# Shaping a minibinder for a HEAT repeat protein

The target is a HEAT repeat domain-containing protein from Halomonadaceae: MKYFRVCWISLVLALGSAPLMALDLASLEAAQERAGIIERVSNLLADDSAAVRLAVFEEVMNGEDPLLRSMAMETALSSDDERLQTAGLRQLIHSRDFLVVELVEPTQASQAQAYTYSLYRELTLADLRINSATDEITGNFRTASVRNNDFVGQLTRGGLQIELKSHRRGNLHQYNCTLALNELSGVELAGVLDCSIGGQYTAEDNADGNSARLPVRIHLS

The starting design is a helical minibinder of 87 residues: GLTKKEKEDIEKLLDLEDDLTDYELWIKAAKLEESEAGRKLLEAVRAVKARVKKAGAEEIEELDEQVDALDEMLDKVNKEHKAAKKQ

In silico complex, binder last:
Amino acid sequence: MKYFRVCWISLVLALGSAPLMALDLASLEAAQERAGIIERVSNLLADDSAAVRLAVFEEVMNGEDPLLRSMAMETALSSDDERLQTAGLRQLIHSRDFLVVELVEPTQASQAQAYTYSLYRELTLADLRINSATDEITGNFRTASVRNNDFVGQLTRGGLQIELKSHRRGNLHQYNCTLALNELSGVELAGVLDCSIGGQYTAEDNADGNSARLPVRIHLS
Amino acid sequence: GLTKKEKEDIEKLLDLEDDLTDYELWIKAAKLEESEAGRKLLEAVRAVKARVKKAGAEEIEELDEQVDALDEMLDKVNKEHKAAKKQ
Repeated sequence: MKYFRVCWISLVLALGSAPLMALDLASLEAAQERAGIIERVSNLLADDSAAVRLAVFEEVMNGEDPLLRSMAMETALSSDDERLQTAGLRQLIHSRDFLVVELVEPTQASQAQAYTYSLYRELTLADLRINSATDEITGNFRTASVRNNDFVGQLTRGGLQIELKSHRRGNLHQYNCTLALNELSGVELAGVLDCSIGGQYTAEDNADGNSARLPVRIHLS
Repeated sequence: GLTKKEKEDIEKLLDLEDDLTDYELWIKAAKLEESEAGRKLLEAVRAVKARVKKAGAEEIEELDEQVDALDEMLDKVNKEHKAAKKQ
């Protein structure tokens, strides 16, 4: 009888709930503080003051919390506030080594569209830099067919506008495109690649209004 | 490393290859292969492109002249194709 009472007491103490309760309570309190911070940042990103929204976005993006940074970026890129949209795009450009621009292949392409698609498919923008005073963007681009060329562009209100040039022999290759990406959502930045093909080979196609306009998008996630 | 001359020669060869690639892309996009002249032009463009990929600096001037000749042939074939399409 003595040994059964001791064994029972020892078994209960070995399975003791006090350390497990303390770990569970401390974990719940930390989770509640974390949730409070997330909620407060979310509310400030939606504050009535544009200055507050921008300041909170910049403070979060200066930090290293990946969840808060992701939440702030999604908020900025989905916002109706052009200043916050532009700040989000600026951070996106700073955070990426390169941006892949997906061209949409048309099912019934004009000759200009088919040529433009073939020339600019796999479009990648790299070595991106932003002038903080002017929001001018510089970098280089490449495609499946075009070797690294430098470009100049601009952060716009809620978008990007980039000039792409291909320097080649002959009049066919005085090729200038405007990449205009101005349709932000939480999941993509969409727009148009609008190209003007120089030279005598294509002059009639351009004159007939058969421009080489192709839908494009950058996936944000 | 590479000398200034060697870098310039490499860039010239790459520029020739780029020109020939652009010719291939236009021939396909404009469907110039519908004629025998267009098919022969595409074959010639591809043959010169293969030579450029294997070329050294001593061949650049000759290949540059061949690319110029192909540019002129492309203009002619393209104009003939457009004229035939209007019929």

The site has a charged part and a more hydrophobic part. Target loops present R147, R168 and R169 to acidic side chains on the binder's first and third helices. A target helix carrying A114, Y115 and L119, together with a loop carrying Y201, offers surfaces for packing. Every residue numbered above 100 here belongs to the target, and all the others belong to the binder.

All the structures and outcomes we discuss are computed predictions, with none measured in a laboratory.

## 1. L74A and K86V

On the third helix, L74 grazes the target's L172, while K86 has no lasting partner. Could L74A with K86V cost the binder some of its predicted grip?

Result: Yes, the predicted grip loosens sharply, and the mutant cannot be placed reliably on the target. Leucine may support the interface or the binder's fold more than its light contact suggests, although K86V could share the blame.

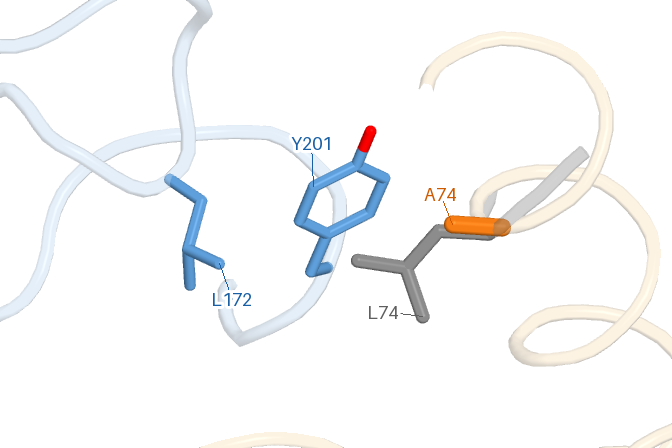
L74A is laid onto the earlier design's pose near target L172 and Y201, with the old side chain gray, the new one orange and target residues blue. Dashes in these pictures mark polar contacts in a single prediction; the description keeps to bonds found in a majority of the models.

## 2. W26L and D71K

W26, on the first helix, rests against target Y115, L172 and T202. D71, on the third, just reaches G170. Do W26L and D71K make the modelled binder stickier?

Result: No, it is predicted to be less sticky, and its position becomes uncertain. Leucine may fill too little of tryptophan's space, or the new lysine may be repelled by the target's R169.

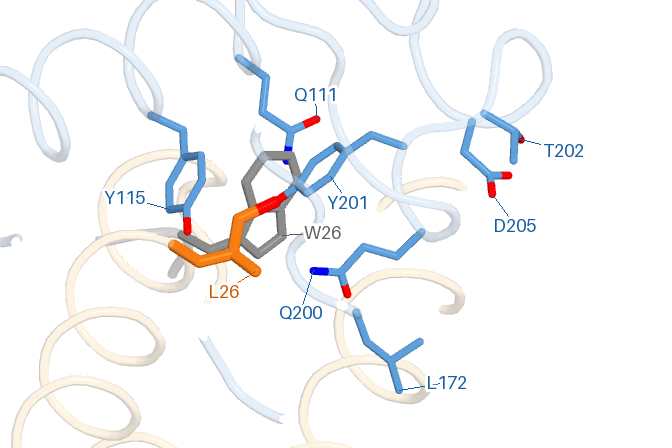
W26L is shown with target residues including Y115, L172 and T202.

## 3. E11Y and V67I

E11, on the first helix, forms a salt bridge with target R147, and V67, on the third, leans on R169. Would you expect E11Y with V67I to make a weaker binder?

Result: Not weaker, just about equivalent in the prediction, so we keep the starting design. I67 still meets R169, Y11 finds no steady partner, and D15 also loses its bridge to R147. Those two bridges seem dispensable here, unless isoleucine offsets their loss.

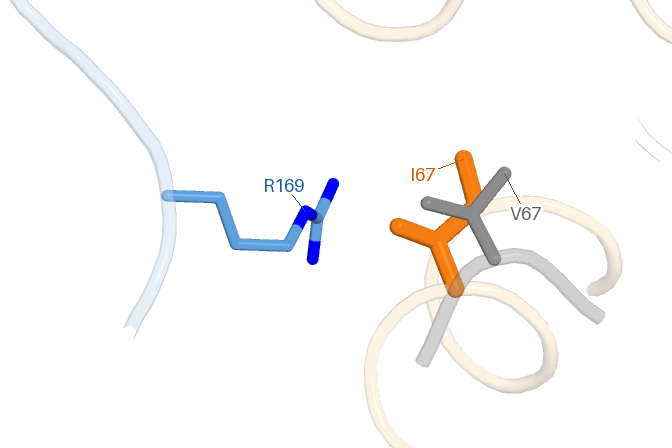
V67I is shown beside target R169.

## 4. A29G and K79R

A29, on the first helix, sets its methyl group against target A114 and Y115. K79, on the third, only brushes Q200. Do A29G and K79R leave the target more firmly bound in the model?

Result: No, far less firmly, with no dependable arrangement predicted. Glycine removes the methyl group and tends to destabilize helices, which makes it a plausible cause, though its effect is not isolated.

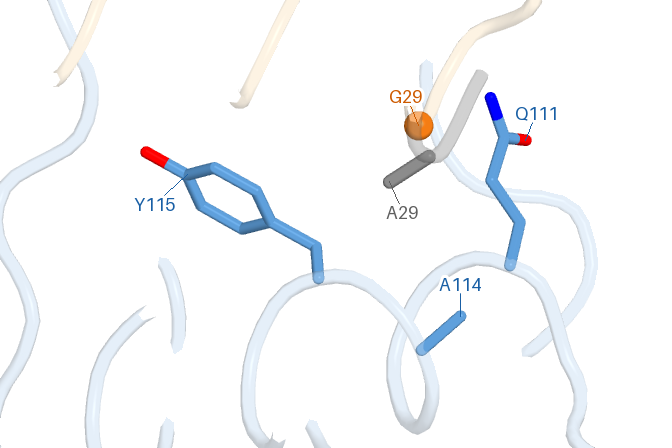
A29G is shown with target Q111, A114 and Y115.

## 5. W26F and D75E

W26 lies against target Y115, L172 and T202, and D75, on the third helix, against Y201. What is your estimate: does W26F with D75E improve, impair or maintain predicted binding?

Result: It roughly maintains predicted binding, and neither change is kept. F26 contacts Y115, L172 and Y201, E75 skims N171 and Q200, and D22 gains a hydrogen bond to S145. Set beside the leucine mutant, this suggests that an aromatic ring suits position 26.

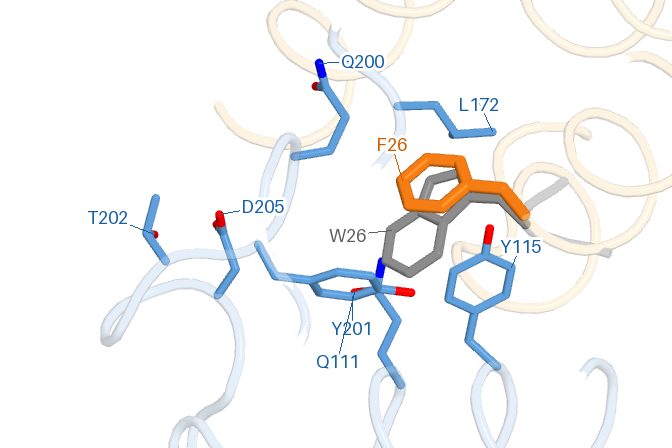
W26F is shown with target residues including Y115, L172 and Y201.

## 6. L25F and A29G

A turn apart, L25 and A29 face the target helix, L25 touching Y115, S118 and L119, and A29 touching A114 and Y115. Could L25F with A29G loosen the computed grip?

Result: Yes, the computed grip loosens greatly, and no convincing bound structure emerges. Both mutants carrying A29G fare badly, which casts suspicion on glycine, but phenylalanine may also crowd the target helix.

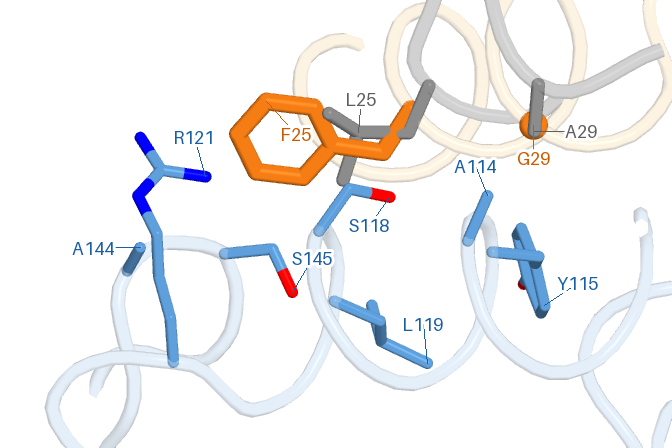
L25F and A29G are shown with target residues including A114, Y115, S118 and L119.

## 7. D71P and L74M

D71 and L74 make only glancing contact with target G170 and L172, respectively. Is the binder predicted to be stickier with D71P and L74M?

Result: No, it is modelled as less sticky. P71 meets Y201, while M74 has no stable contact. Proline lacks the backbone hydrogen that a helix needs for its hydrogen bonding, so strain may outweigh the new packing.

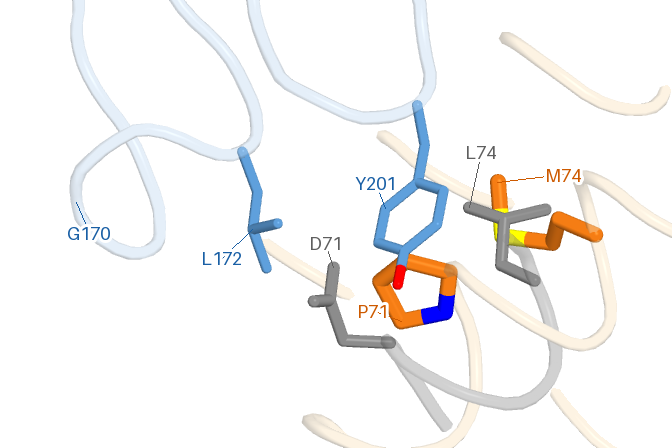
D71P and L74M are shown with target G170, L172 and Y201.

## 8. Y23F and L25A

On the first helix, Y23 grazes target R169, and L25 nestles among Y115, S118 and L119. Can you tell whether Y23F with L25A weakens predicted binding?

Result: Yes, the prediction is a weaker binder. A25 keeps Y115 and L119 but loses S118, and D19 stops packing against R169. New contacts form between F23 and H173, D22 and L119, and D71 and R169, but they may not make up for leucine's hydrophobic bulk.

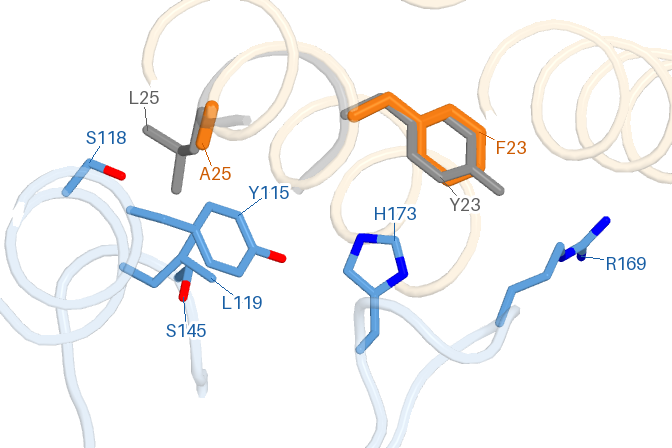
L25A and Y23F are shown with target residues including Y115, L119, R169 and H173.

## 9. D19Y and A30S

D19, on the first helix, holds target R169 through packing, a salt bridge and a hydrogen bond to its backbone. The backbone of A30 hydrogen-bonds to Q111. Would you expect a firmer hold with D19Y and A30S?

Result: No, the predicted hold is far less firm, and the mutant has no clear placement. Tyrosine is bulky and uncharged, so it probably disrupts the pairing with R169, although A30S may contribute.

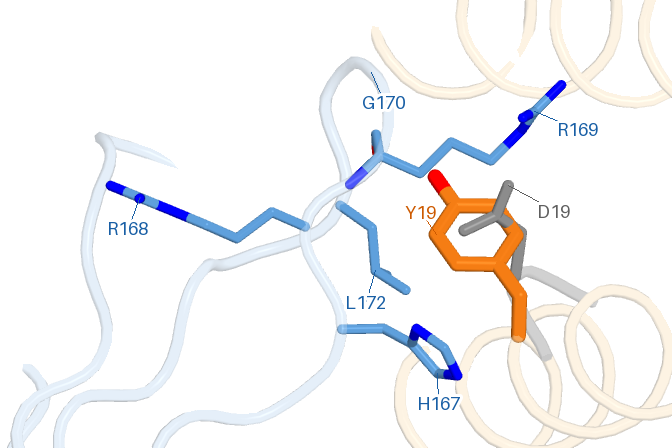
D19Y is shown with target residues including H167, R168 and R169.

## 10. D19Y and A29K

D19 again starts out paired with target R169, while A29 fits against A114 and Y115. Should we expect D19Y with A29K to improve, impair or maintain binding?

Result: It severely impairs predicted binding, leaving no trustworthy structure to inspect. Besides removing the charge at position 19, it puts a long, charged lysine where there may be room for little more than a methyl group.

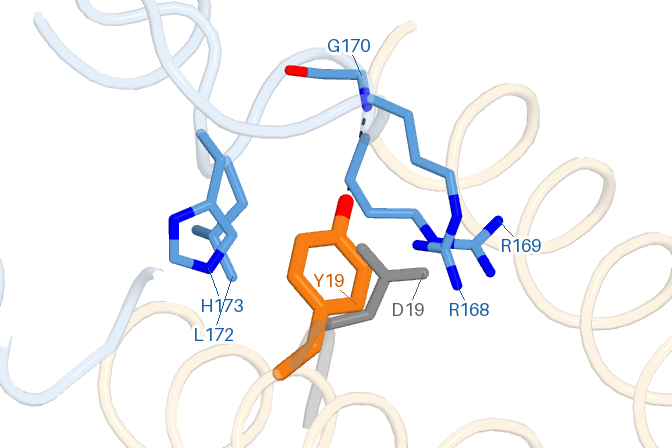
D19Y is shown with target residues including R169, G170 and H173.

## 11. D18E and D75S

D18, on the first helix, forms a salt bridge with target R147 and lies against R168. D75 touches Y201. Could D18E with D75S cost some modelled grip?

Result: No, the modelled grip stays much as before, and the starting design remains the best design so far. The longer E18 bridges both arginines and hydrogen-bonds to the backbone of R147, S75 still touches Y201, and K82 reaches D205. Extra contacts evidently need not bring a gain.

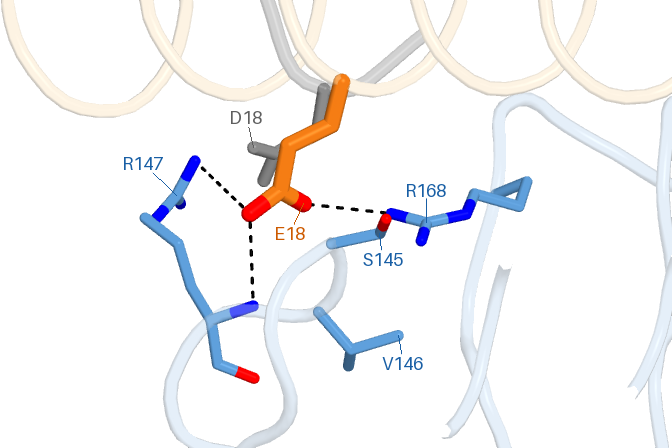
D18E is shown with target S145, V146, R147 and R168.

## 12. D71N and K82I

Along the third helix, D71 brushes target G170 and K82 brushes T202. Do D71N and K82I make the binder stickier in the prediction?

Result: Yes, it is predicted to be stickier, and both changes carry forward. N71 rests on R169, I82 covers Y201, T202 and A203, and K85 reaches A203, although D19 loses its hydrogen bond to the backbone of R169. Isoleucine plausibly gives the target loop a better nonpolar partner, but either change could be responsible.

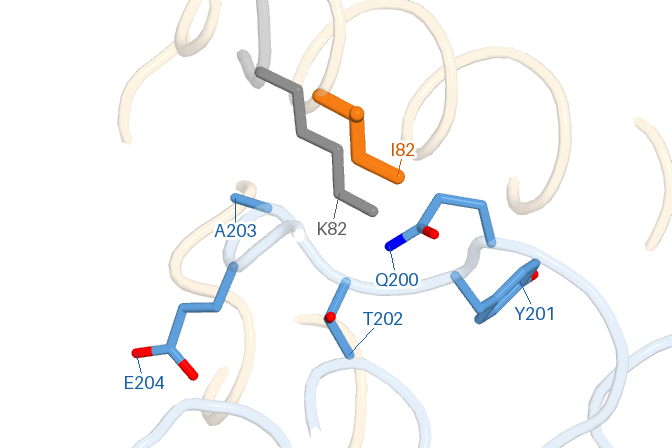
K82I is shown with the target loop from Q200 to E204.

## 13. D75Y and N78F

In the best design so far, D75 hydrogen-bonds to target N171. A turn along, N78 lies against Y201 and hydrogen-bonds to its backbone. Might D75Y with N78F make a weaker binder in the model?

Result: Yes, a far weaker one is predicted. Y75 meets Q200 and F78 meets Y201, but the binder shifts, losing the links from A30 to Q111, I82 to T202 and K85 to A203. Both original hydrogen bonds are gone too, and the large rings may push the helix out of place.

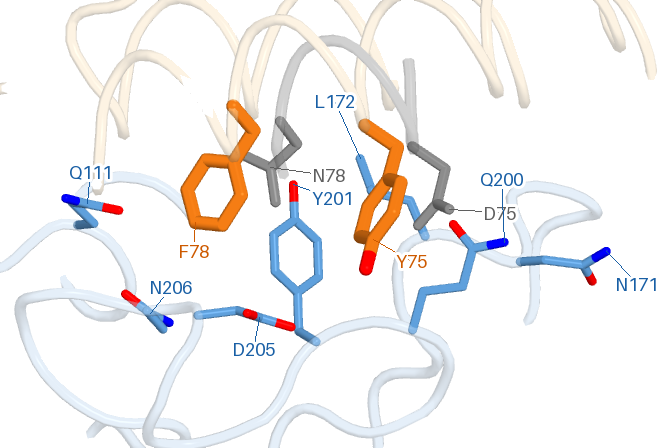
N78F and D75Y are shown with target residues including N171, Q200 and Y201.

## 14. A30S and K86A

A30 hydrogen-bonds through its backbone to target Q111, while K86 has no regular contact. Do A30S and K86A leave the target more firmly bound in the model than the best design so far does?

Result: No, less firmly, by prediction. S30 touches and hydrogen-bonds to Q111, Y23 gains L172, and A86 stays unengaged. Packing is lost between D19 and R169 and between K85 and A203, so local gains may come at a cost elsewhere.

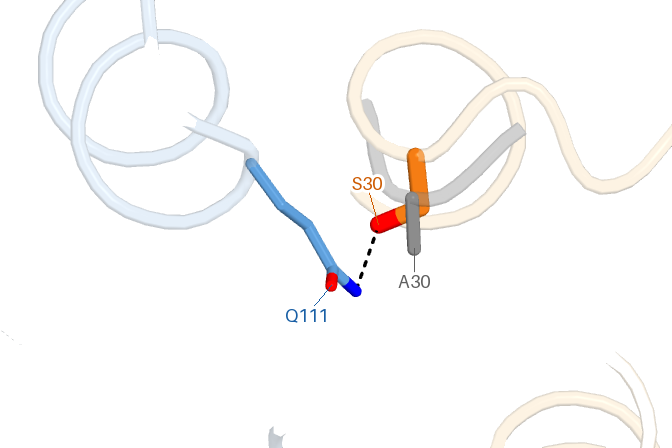
A30S is shown beside target Q111.

## 15. D75E and N78Q

D75E and N78Q each add a methylene group, lengthening side chains that hydrogen-bond to target N171 and the backbone of Y201, respectively. Will that improve, impair or maintain computed binding?

Result: It impairs computed binding. E75 lies against Q200, while Q78 still touches Y201 but hydrogen-bonds to Q111 instead. W26 and A30 also gain packing with Q111, as D19 loses it with R169 and K85 with A203. The longer side chains may overshoot their former partners.

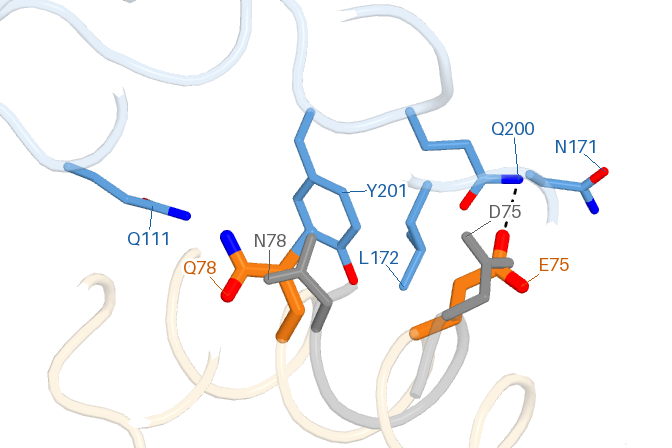
D75E and N78Q are shown with target residues including Q111, N171, Q200 and Y201.

## 16. V48T and D75G

V48, on the second helix, makes no lasting target contact, and D75 hydrogen-bonds to target N171. Could V48T with D75G cost the binder some predicted grip?

Result: No, the predicted grip tightens greatly, and both changes are kept. T48 remains unengaged, and G75 only grazes Q200. Elsewhere, D18 gains packing with R168, D19 recovers its hydrogen bond to the backbone of R169, and D22 hydrogen-bonds to Y201, while I82 leaves Y201 and K85 leaves A203. Removing the side chain at 75 may let the binder settle better, but the changed residues' own contacts do not explain the gain, and V48T may contribute.

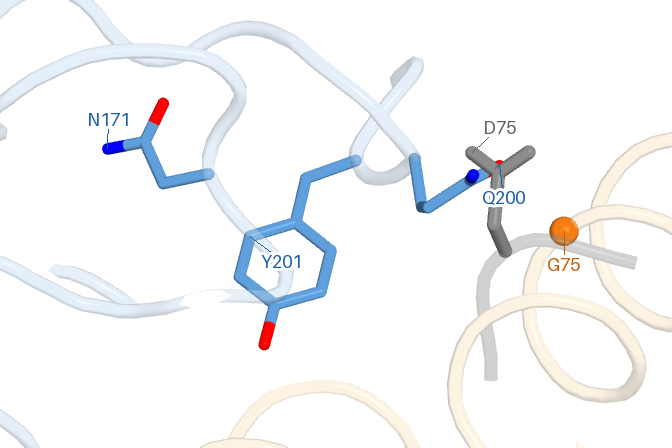
D75G is shown with target N171, Q200 and Y201.

## What does this target want from a binder?

The best design overall carries V48T, D71N, D75G and K82I. It is predicted to bind far better than the start, with a confidently modelled interface.

Its sequence is: GLTKKEKEDIEKLLDLEDDLTDYELWIKAAKLEESEAGRKLLEAVRATKARVKKAGAEEIEELDEQVDALNEMLGKVNKEHIAAKKQ

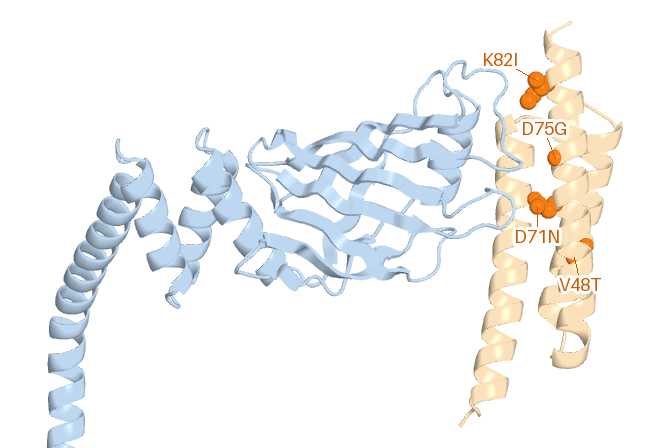
The final complex shows the target in pale blue and the binder in pale orange, with side chains that differ from the start as orange spheres.

The predictions favor acidic side chains facing the target's arginines, with D18 at R147 and D19, D64 and D68 around R169. The bridges from E11 and D15 seem less important. Against the target helix around Y115, they favor leucine at 25, an aromatic ring at 26 and a compact alanine at 29, with D22 hydrogen-bonding to Y115 and Y201.

On the binder's third helix, they favor a neutral asparagine at 71 beside R169, then leucine at 74, glycine at 75, a short hydrogen-bonding asparagine at 78 and a hydrophobic isoleucine at 82 along the target loop from Q200 to E204. H81 and K85 complete that edge at E204.

Because the changes come in pairs, each preference remains an inference. With that caution, the predictions argue against tyrosine at 19, trimming the side chains at 25 or 74 to alanine, glycine or lysine at 29, serine at 30, proline or lysine at 71, and enlarging 75 and 78 together.